The target is nucleoside triphosphatase NudI from Salmonella typhimurium.

Target sequence: MRQRTIVCPLIQNDGCYLLCKMADNRGVFPGQWALSGGGVEPGERIEEALRREIREELGEQLILSDITPWTFRDDIRIKTYADGRQEEIYMIYLIFDCVSANRDICINDEFQDYAWVKPEELALYDLNVATRHTLALKGLL

Starting minibinder sequence: VATIFEVRGYLLSEEDFKAIRDYLKENKISVEQFLKYSKEEWDAVLEAAAERNKSGKKFTLKR

This is the structural model for those sequences.
Amino acid sequence: MRQRTIVCPLIQNDGCYLLCKMADNRGVFPGQWALSGGGVEPGERIEEALRREIREELGEQLILSDITPWTFRDDIRIKTYADGRQEEIYMIYLIFDCVSANRDICINDEFQDYAWVKPEELALYDLNVATRHTLALKGLL
Amino acid sequence: VATIFEVRGYLLSEEDFKAIRDYLKENKISVEQFLKYSKEEWDAVLEAAAERNKSGKKFTLKR
Repeated sequence: MRQRTIVCPLIQNDGCYLLCKMADNRGVFPGQWALSGGGVEPGERIEEALRREIREELGEQLILSDITPWTFRDDIRIKTYADGRQEEIYMIYLIFDCVSANRDICINDEFQDYAWVKPEELALYDLNVATRHTLALKGLL
Repeated sequence: VATIFEVRGYLLSEEDFKAIRDYLKENKISVEQFLKYSKEEWDAVLEAAAERNKSGKKFTLKR
């Protein structure tokens, strides 16, 4: 079973949390919303991966004033290929509490939009399963 | 344990949030658009979402 380690920043500014709307690979879904983040690459340190993913996905203008490891969790995801084959992937999520000094976001092509969301409004968003789980664990859902 | 959130003066449960999300999806209204709605428009959506949730059963003719 293949393993992926995901660094996941839970970013807040002035009491609002950053959500990003996933790009529509098929042009069908009004978007699911997610936290930013991505895989740790071979040879990469965890903090190095986190800063790289933030730079790549959210741009170089976002200024992080605090980054604190928070928790981790794991999961087994099933990836379905175009030919109908299924692969189980062991996922390790490393989750960081982050505080930004500004709200300057330049999303990459993984996302189509972003929003700074008040905690009490998070549940209005159509969240993907991993993000819903993380926010619930944090007590925000 | 039911969690209640206060949003724009409304007290909303998880069931209420789900009803709102389902209504928005069915009517092709994005959450971003909904968050820009006036109070009157919010009232209308919440009323419609609550009514839809209560009448989630198919209409059945009697007799």

Every structure and outcome here reflects a computational prediction of the interface, not a laboratory measurement.

## Candidate 1

Binder R8 forms a salt bridge with target E121, and binder F34 rests against target L124. What do R8N and F34E do?

They are predicted to weaken binding greatly, so the starting design remains the parent. No reliable pose emerges. Losing an ion pair while putting a charge against leucine is a plausible cause.

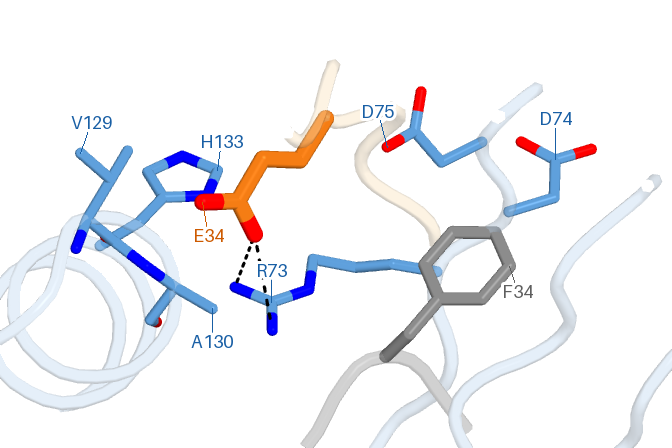
F34E near target R73, D74 and H133, with the old side chain gray, the new one orange and target residues blue. Dashes in these pictures mark polar contacts in a single prediction; the text counts only contacts that most of the models share.

## Candidate 2

What follows from E6N and L35H, where binder E6 grazes target E120 and binder L35 lies against target E121 and Y125?

The pair is computed to be highly unfavorable, leaving the binder's placement uncertain. Polar histidine may cover the tyrosine ring less well than leucine.

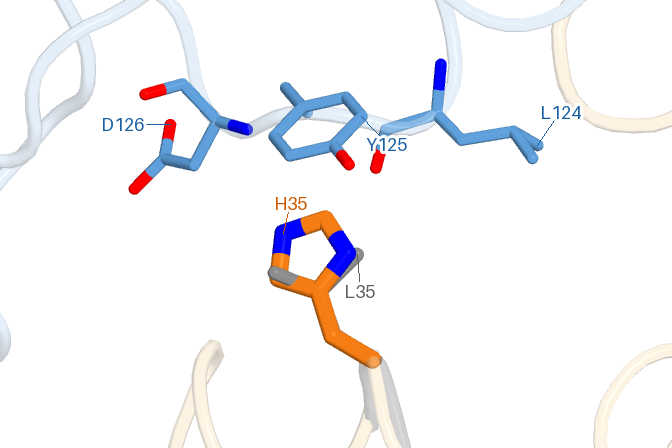
L35H with target L124, Y125 and D126.

## Candidate 3

Binder E6 skims target E120, while binder I20 and E32 meet target L124 and W33, respectively. How do E6Y, I20M and E32Y fare?

They are predicted to impair binding severely. The new side chains might fit awkwardly, but there is no dependable pose to show why.

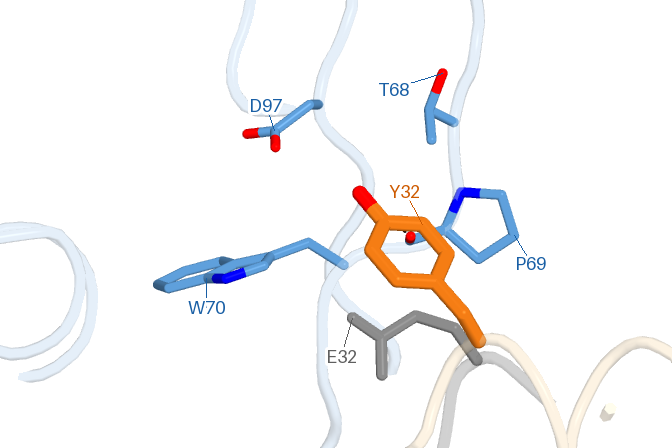
E32Y with target T68, P69, W70 and D97.

## Candidate 4

Binder F5 touches target E120 and L141. Binder R21 hydrogen-bonds to the target's A123 backbone and lies against its L124, near its positive R132. What happens with F5N and R21D?

Predicted binding weakens sharply, and no clear pose remains. Losing the ring and the hydrogen-bond donor probably outweighs any relief of charge repulsion.

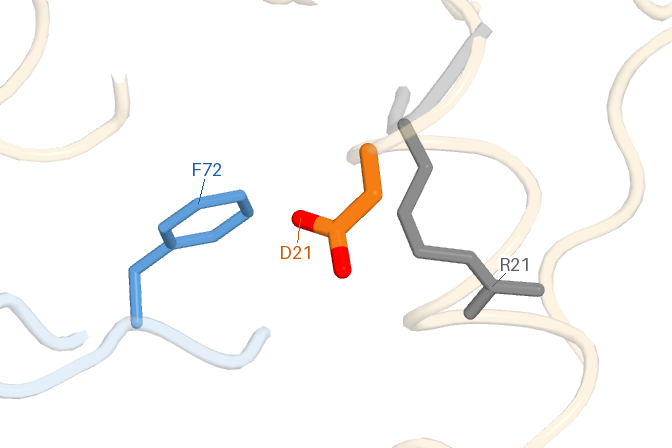
R21D with target F72.

## Candidate 5

F17, in the binder's first helix, sits on target A123 and L124, while binder S55 has no steady partner. What comes of F17L and S55T?

Predicted binding is about unchanged, and the parent stays. L17 keeps only target L124. Elsewhere, binder F5 and V7 trade target E120 for A123 and L124, respectively, binder I20 leaves L124, and binder K25 gains a salt bridge to target D126. Gains and losses may cancel.

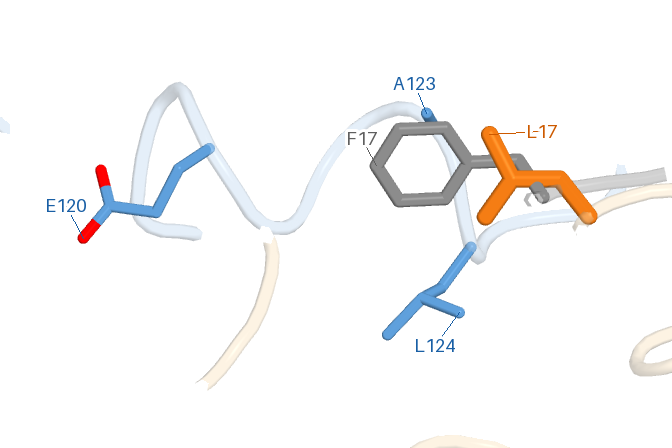
F17L with target E120, A123 and L124.

## Candidate 6

Binder F5 contacts target E120 and L141, binder R21 meets target A123 and L124, and binder V31 covers target L124 and Y125. Where do F5R, R21Q and V31W lead?

The set is computed to be roughly neutral and is not kept. The pose changes, however: R5 meets target I78, W31 meets target T80, and Q21 has no steady contact. This says little about their fit at the original site.

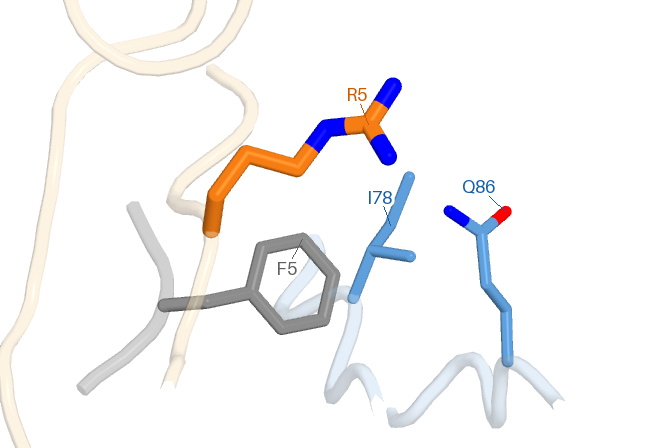
F5R with target I78 and Q86.

## Candidate 7

In the binder's second helix, V31, F34 and L35 together cover target E121, L124 and Y125. What is the effect of V31N, F34V and L35K?

They are predicted to impair binding greatly, with no trustworthy pose. Two polar replacements and a smaller side chain likely dismantle the helix's hydrophobic face.

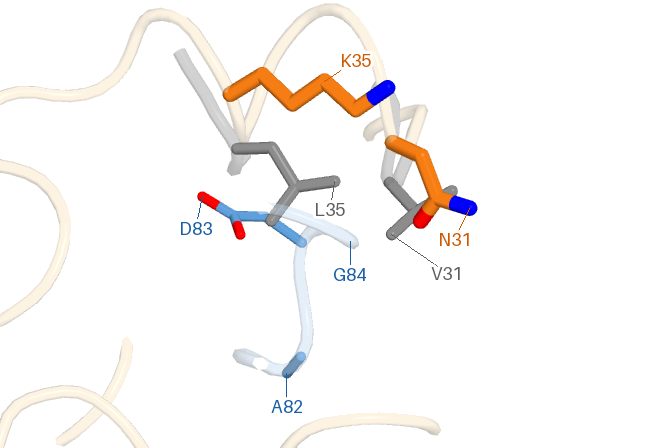
L35K and V31N with target A82, D83 and G84.

## Candidate 8

Binder F5 touches target E120 and L141, binder R8 pairs with target E121, and binder F17 meets target A123 and L124. How do F5Y, R8K and F17L compare with the parent?

They are predicted to strengthen binding, and this candidate becomes the parent. Y5 contacts target A123 and L141, K8 only brushes E121, and L17 keeps both partners. Binder V7 moves from target E120 to L124, and binder R21 adds target Y125 and D126, while binder I20 and E32 lose target L124 and W33. Closer seating around the target helix may explain the gain, though no mutation is isolated.

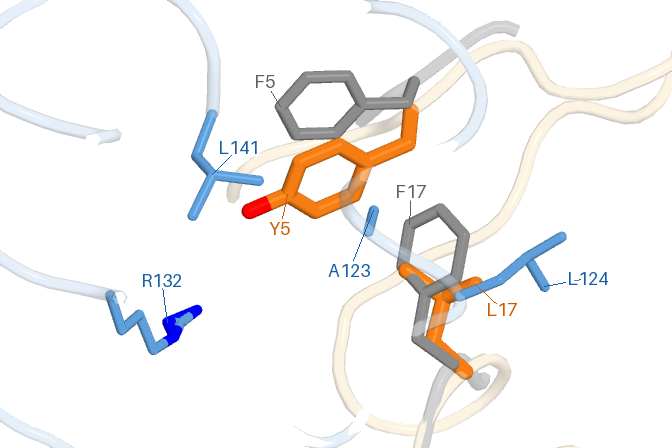
F5Y and F17L with target A123, L124, R132 and L141.

## Candidate 9

Binder V1 has no steady contact, while binder E32 now touches and hydrogen-bonds to target Y125. What do V1Q and E32P bring?

The pair is computed to be favorable and is carried forward. Q1 stays free, and P32 nestles against target W33 and Y125. Binder F34 and L35 gain contacts with target L124 and Y125, respectively, while binder V7 loses L124. Proline is often tolerated near a helix's start, and its nonpolar ring may suit these aromatic neighbors.

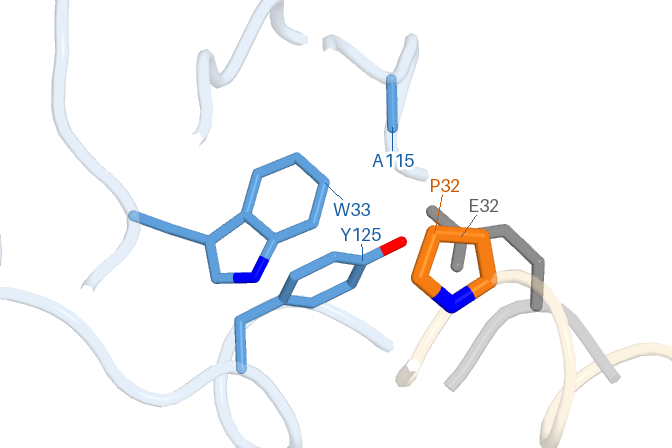
E32P with target W33, A115 and Y125.

## Candidate 10

Binder V7 grazes target E120 and E121. Binder K25 lies along target F29 and P30 and forms a salt bridge with target D126. What about V7K and K25H?

This pair is predicted to weaken binding greatly, and the pose becomes uncertain. Mostly neutral histidine would likely forfeit the salt bridge, and lysine may fit poorly despite the nearby glutamates.

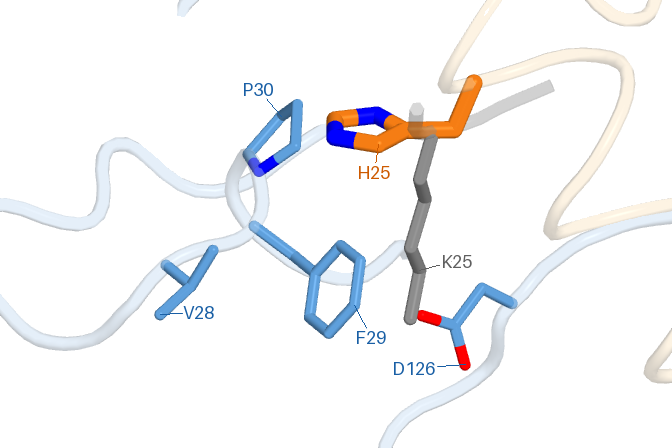
K25H with target V28, F29, P30 and D126.

## Candidate 11

Binder K8 lightly touches target E121, and binder V31 rests on target L124 and Y125. How do K8R and V31I turn out?

They are computed to be strongly unfavorable. Both new residues keep the same partners, so the contacts do not explain the result.

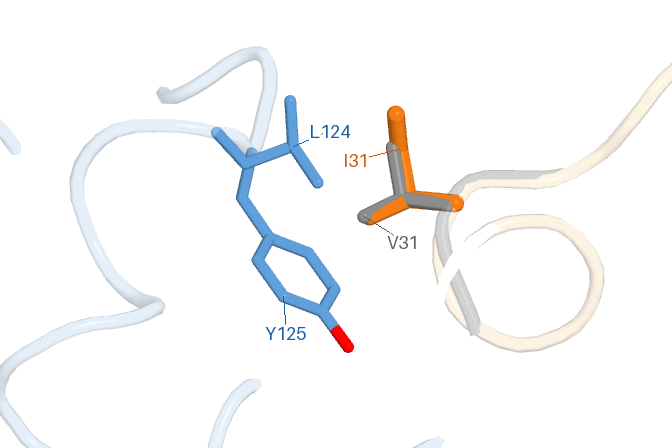
V31I with target L124 and Y125.

## Candidate 12

Binder V7 skims target E120 and E121, binder L17 meets target A123 and L124, and binder L35 covers target E121, L124 and Y125. What results from V7K, L17F and L35R?

Predicted binding is badly impaired, with no settled pose. Arginine may bring unwelcome charge into the hydrophobic patch, although its effect cannot be separated from the others.

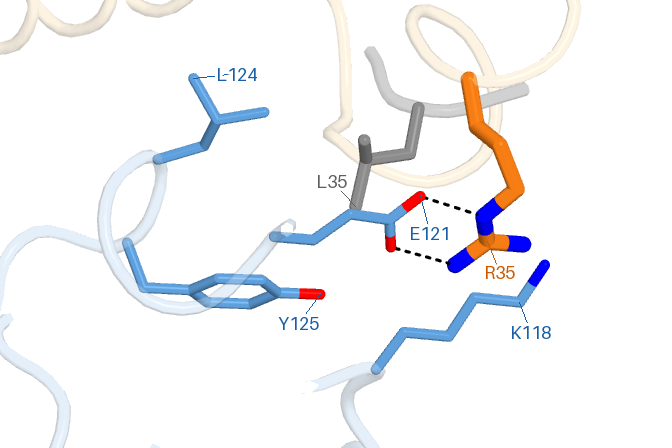
L35R with target K118, E121, L124 and Y125.

## Candidate 13

Binder R21 spans target A123 through D126, binder K25 reaches target F29, P30 and D126, and binder W42 touches target L124. What do R21Y, K25F and W42F change?

The trio is predicted to weaken binding severely, and the binder cannot be placed reliably. The rings probably cannot replace arginine's hydrogen bond to the backbone and lysine's salt bridge.

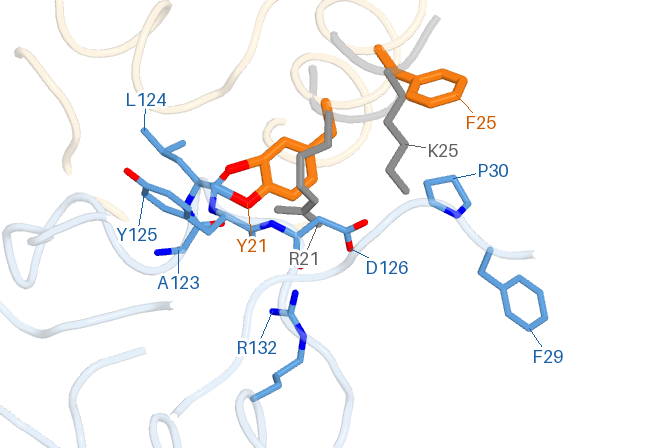
R21Y and K25F with target F29, P30, A123, L124 and D126.

## Candidate 14

Binder L17, V31 and F34 surround target L124, with L17 also on target A123 and V31 on target Y125. What happens under L17V, V31F and F34L?

The combination is computed to be very unfavorable and yields no convincing pose. All three remain hydrophobic, which suggests that shape matters too.

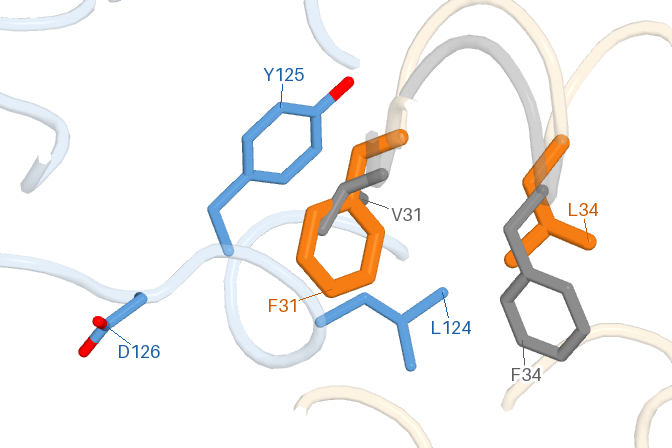
V31F and F34L with target L124, Y125 and D126.

## Candidate 15

Binder E6 brushes target E120, binder V7 grazes target E120 and E121, and binder L12 has no steady contact. How do E6D, V7I and L12F fare?

Predicted binding holds about level, so the parent stays. D6 and F12 behave like their predecessors, and I7 adds a faint touch on target L124. Binder Y5 and L17 lose target L141 and L124, respectively, perhaps offsetting any benefit.

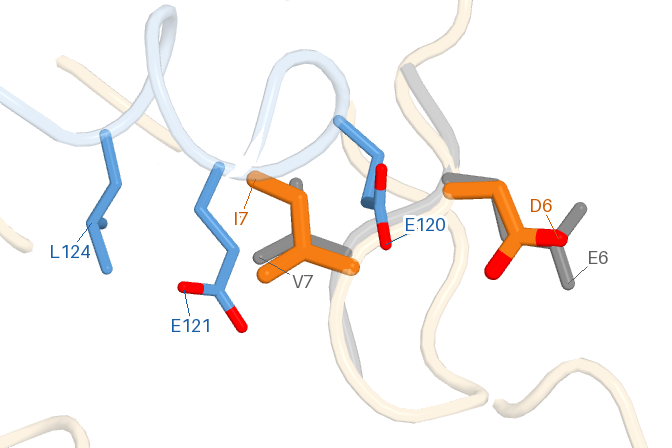
V7I and E6D with target E120, E121 and L124.

## Candidate 16

Binder Y5 rests on target A123 and L141, binder V7 skims target E120 and E121, and binder E14 forms a salt bridge with target R132. What follows from Y5H, V7R and E14W?

They are predicted to impair binding greatly, leaving the pose unresolved. Removing the salt bridge while altering the strand's packing is a likely cause.

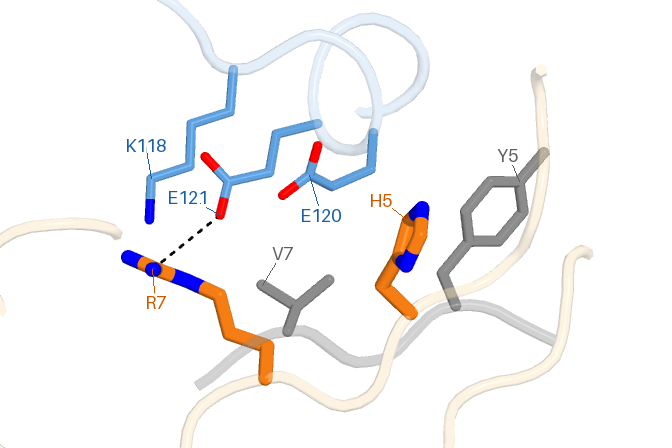
V7R and Y5H with target K118, E120 and E121.

## Candidate 17

Binder loop residues T3 and F59 have no steady contacts, and binder V7 just reaches target E120 and E121. What do T3K, V7I and F59L do?

They are predicted to improve binding and are kept. K3 lies against target L141 and hydrogen-bonds to its backbone, I7 settles on target E121, and L59 stays free. Since V7I also appears in a neutral candidate, the new lysine contact may contribute, but it is not tested alone.

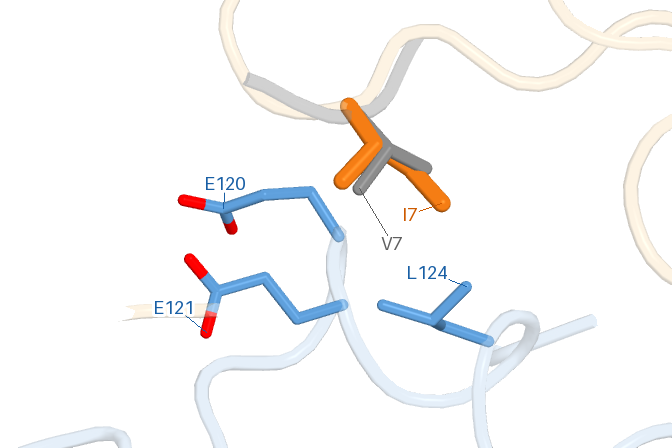
V7I with target E120, E121 and L124.

## What the predictions favor

Candidate 17 is the best overall, with predicted binding far stronger than the starting design's. It carries V1Q, T3K, F5Y, V7I, R8K, F17L, E32P and F59L.

Final sequence: QAKIYEIKGYLLSEEDLKAIRDYLKENKISVPQFLKYSKEEWDAVLEAAAERNKSGKKLTLKR

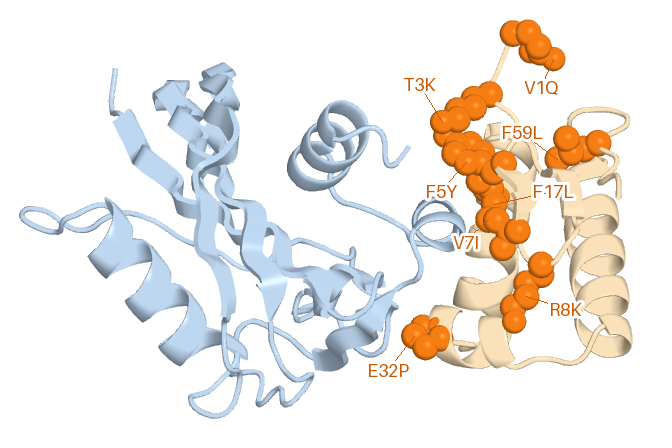
The final complex, with the target pale blue, the binder pale orange and side chains that differ from the start as orange spheres.

The predictions favor a closely fitted hydrophobic surface around target L124 and Y125. Binder L17, V31, F34, L35 and W42 surround that leucine, and binder P32 meets target W33 and Y125. Alongside, they favor an aromatic binder Y5 against target A123 and L141, and a branched nonpolar residue at binder position 7.

At the rim, they favor charged side chains with specific partners: binder E14 pairs with target R132, and binder R21 and K3 donate hydrogen bonds to the backbones of target A123 and L141. Binder K25 lies along target F29.

They argue against polar or charged residues at binder positions 34 and 35, reshaping positions 31 and 34, rings at 21 and 25, and positive charge at 7, even beside the target's glutamates. Because every candidate combines mutations, these preferences for individual positions remain inferences.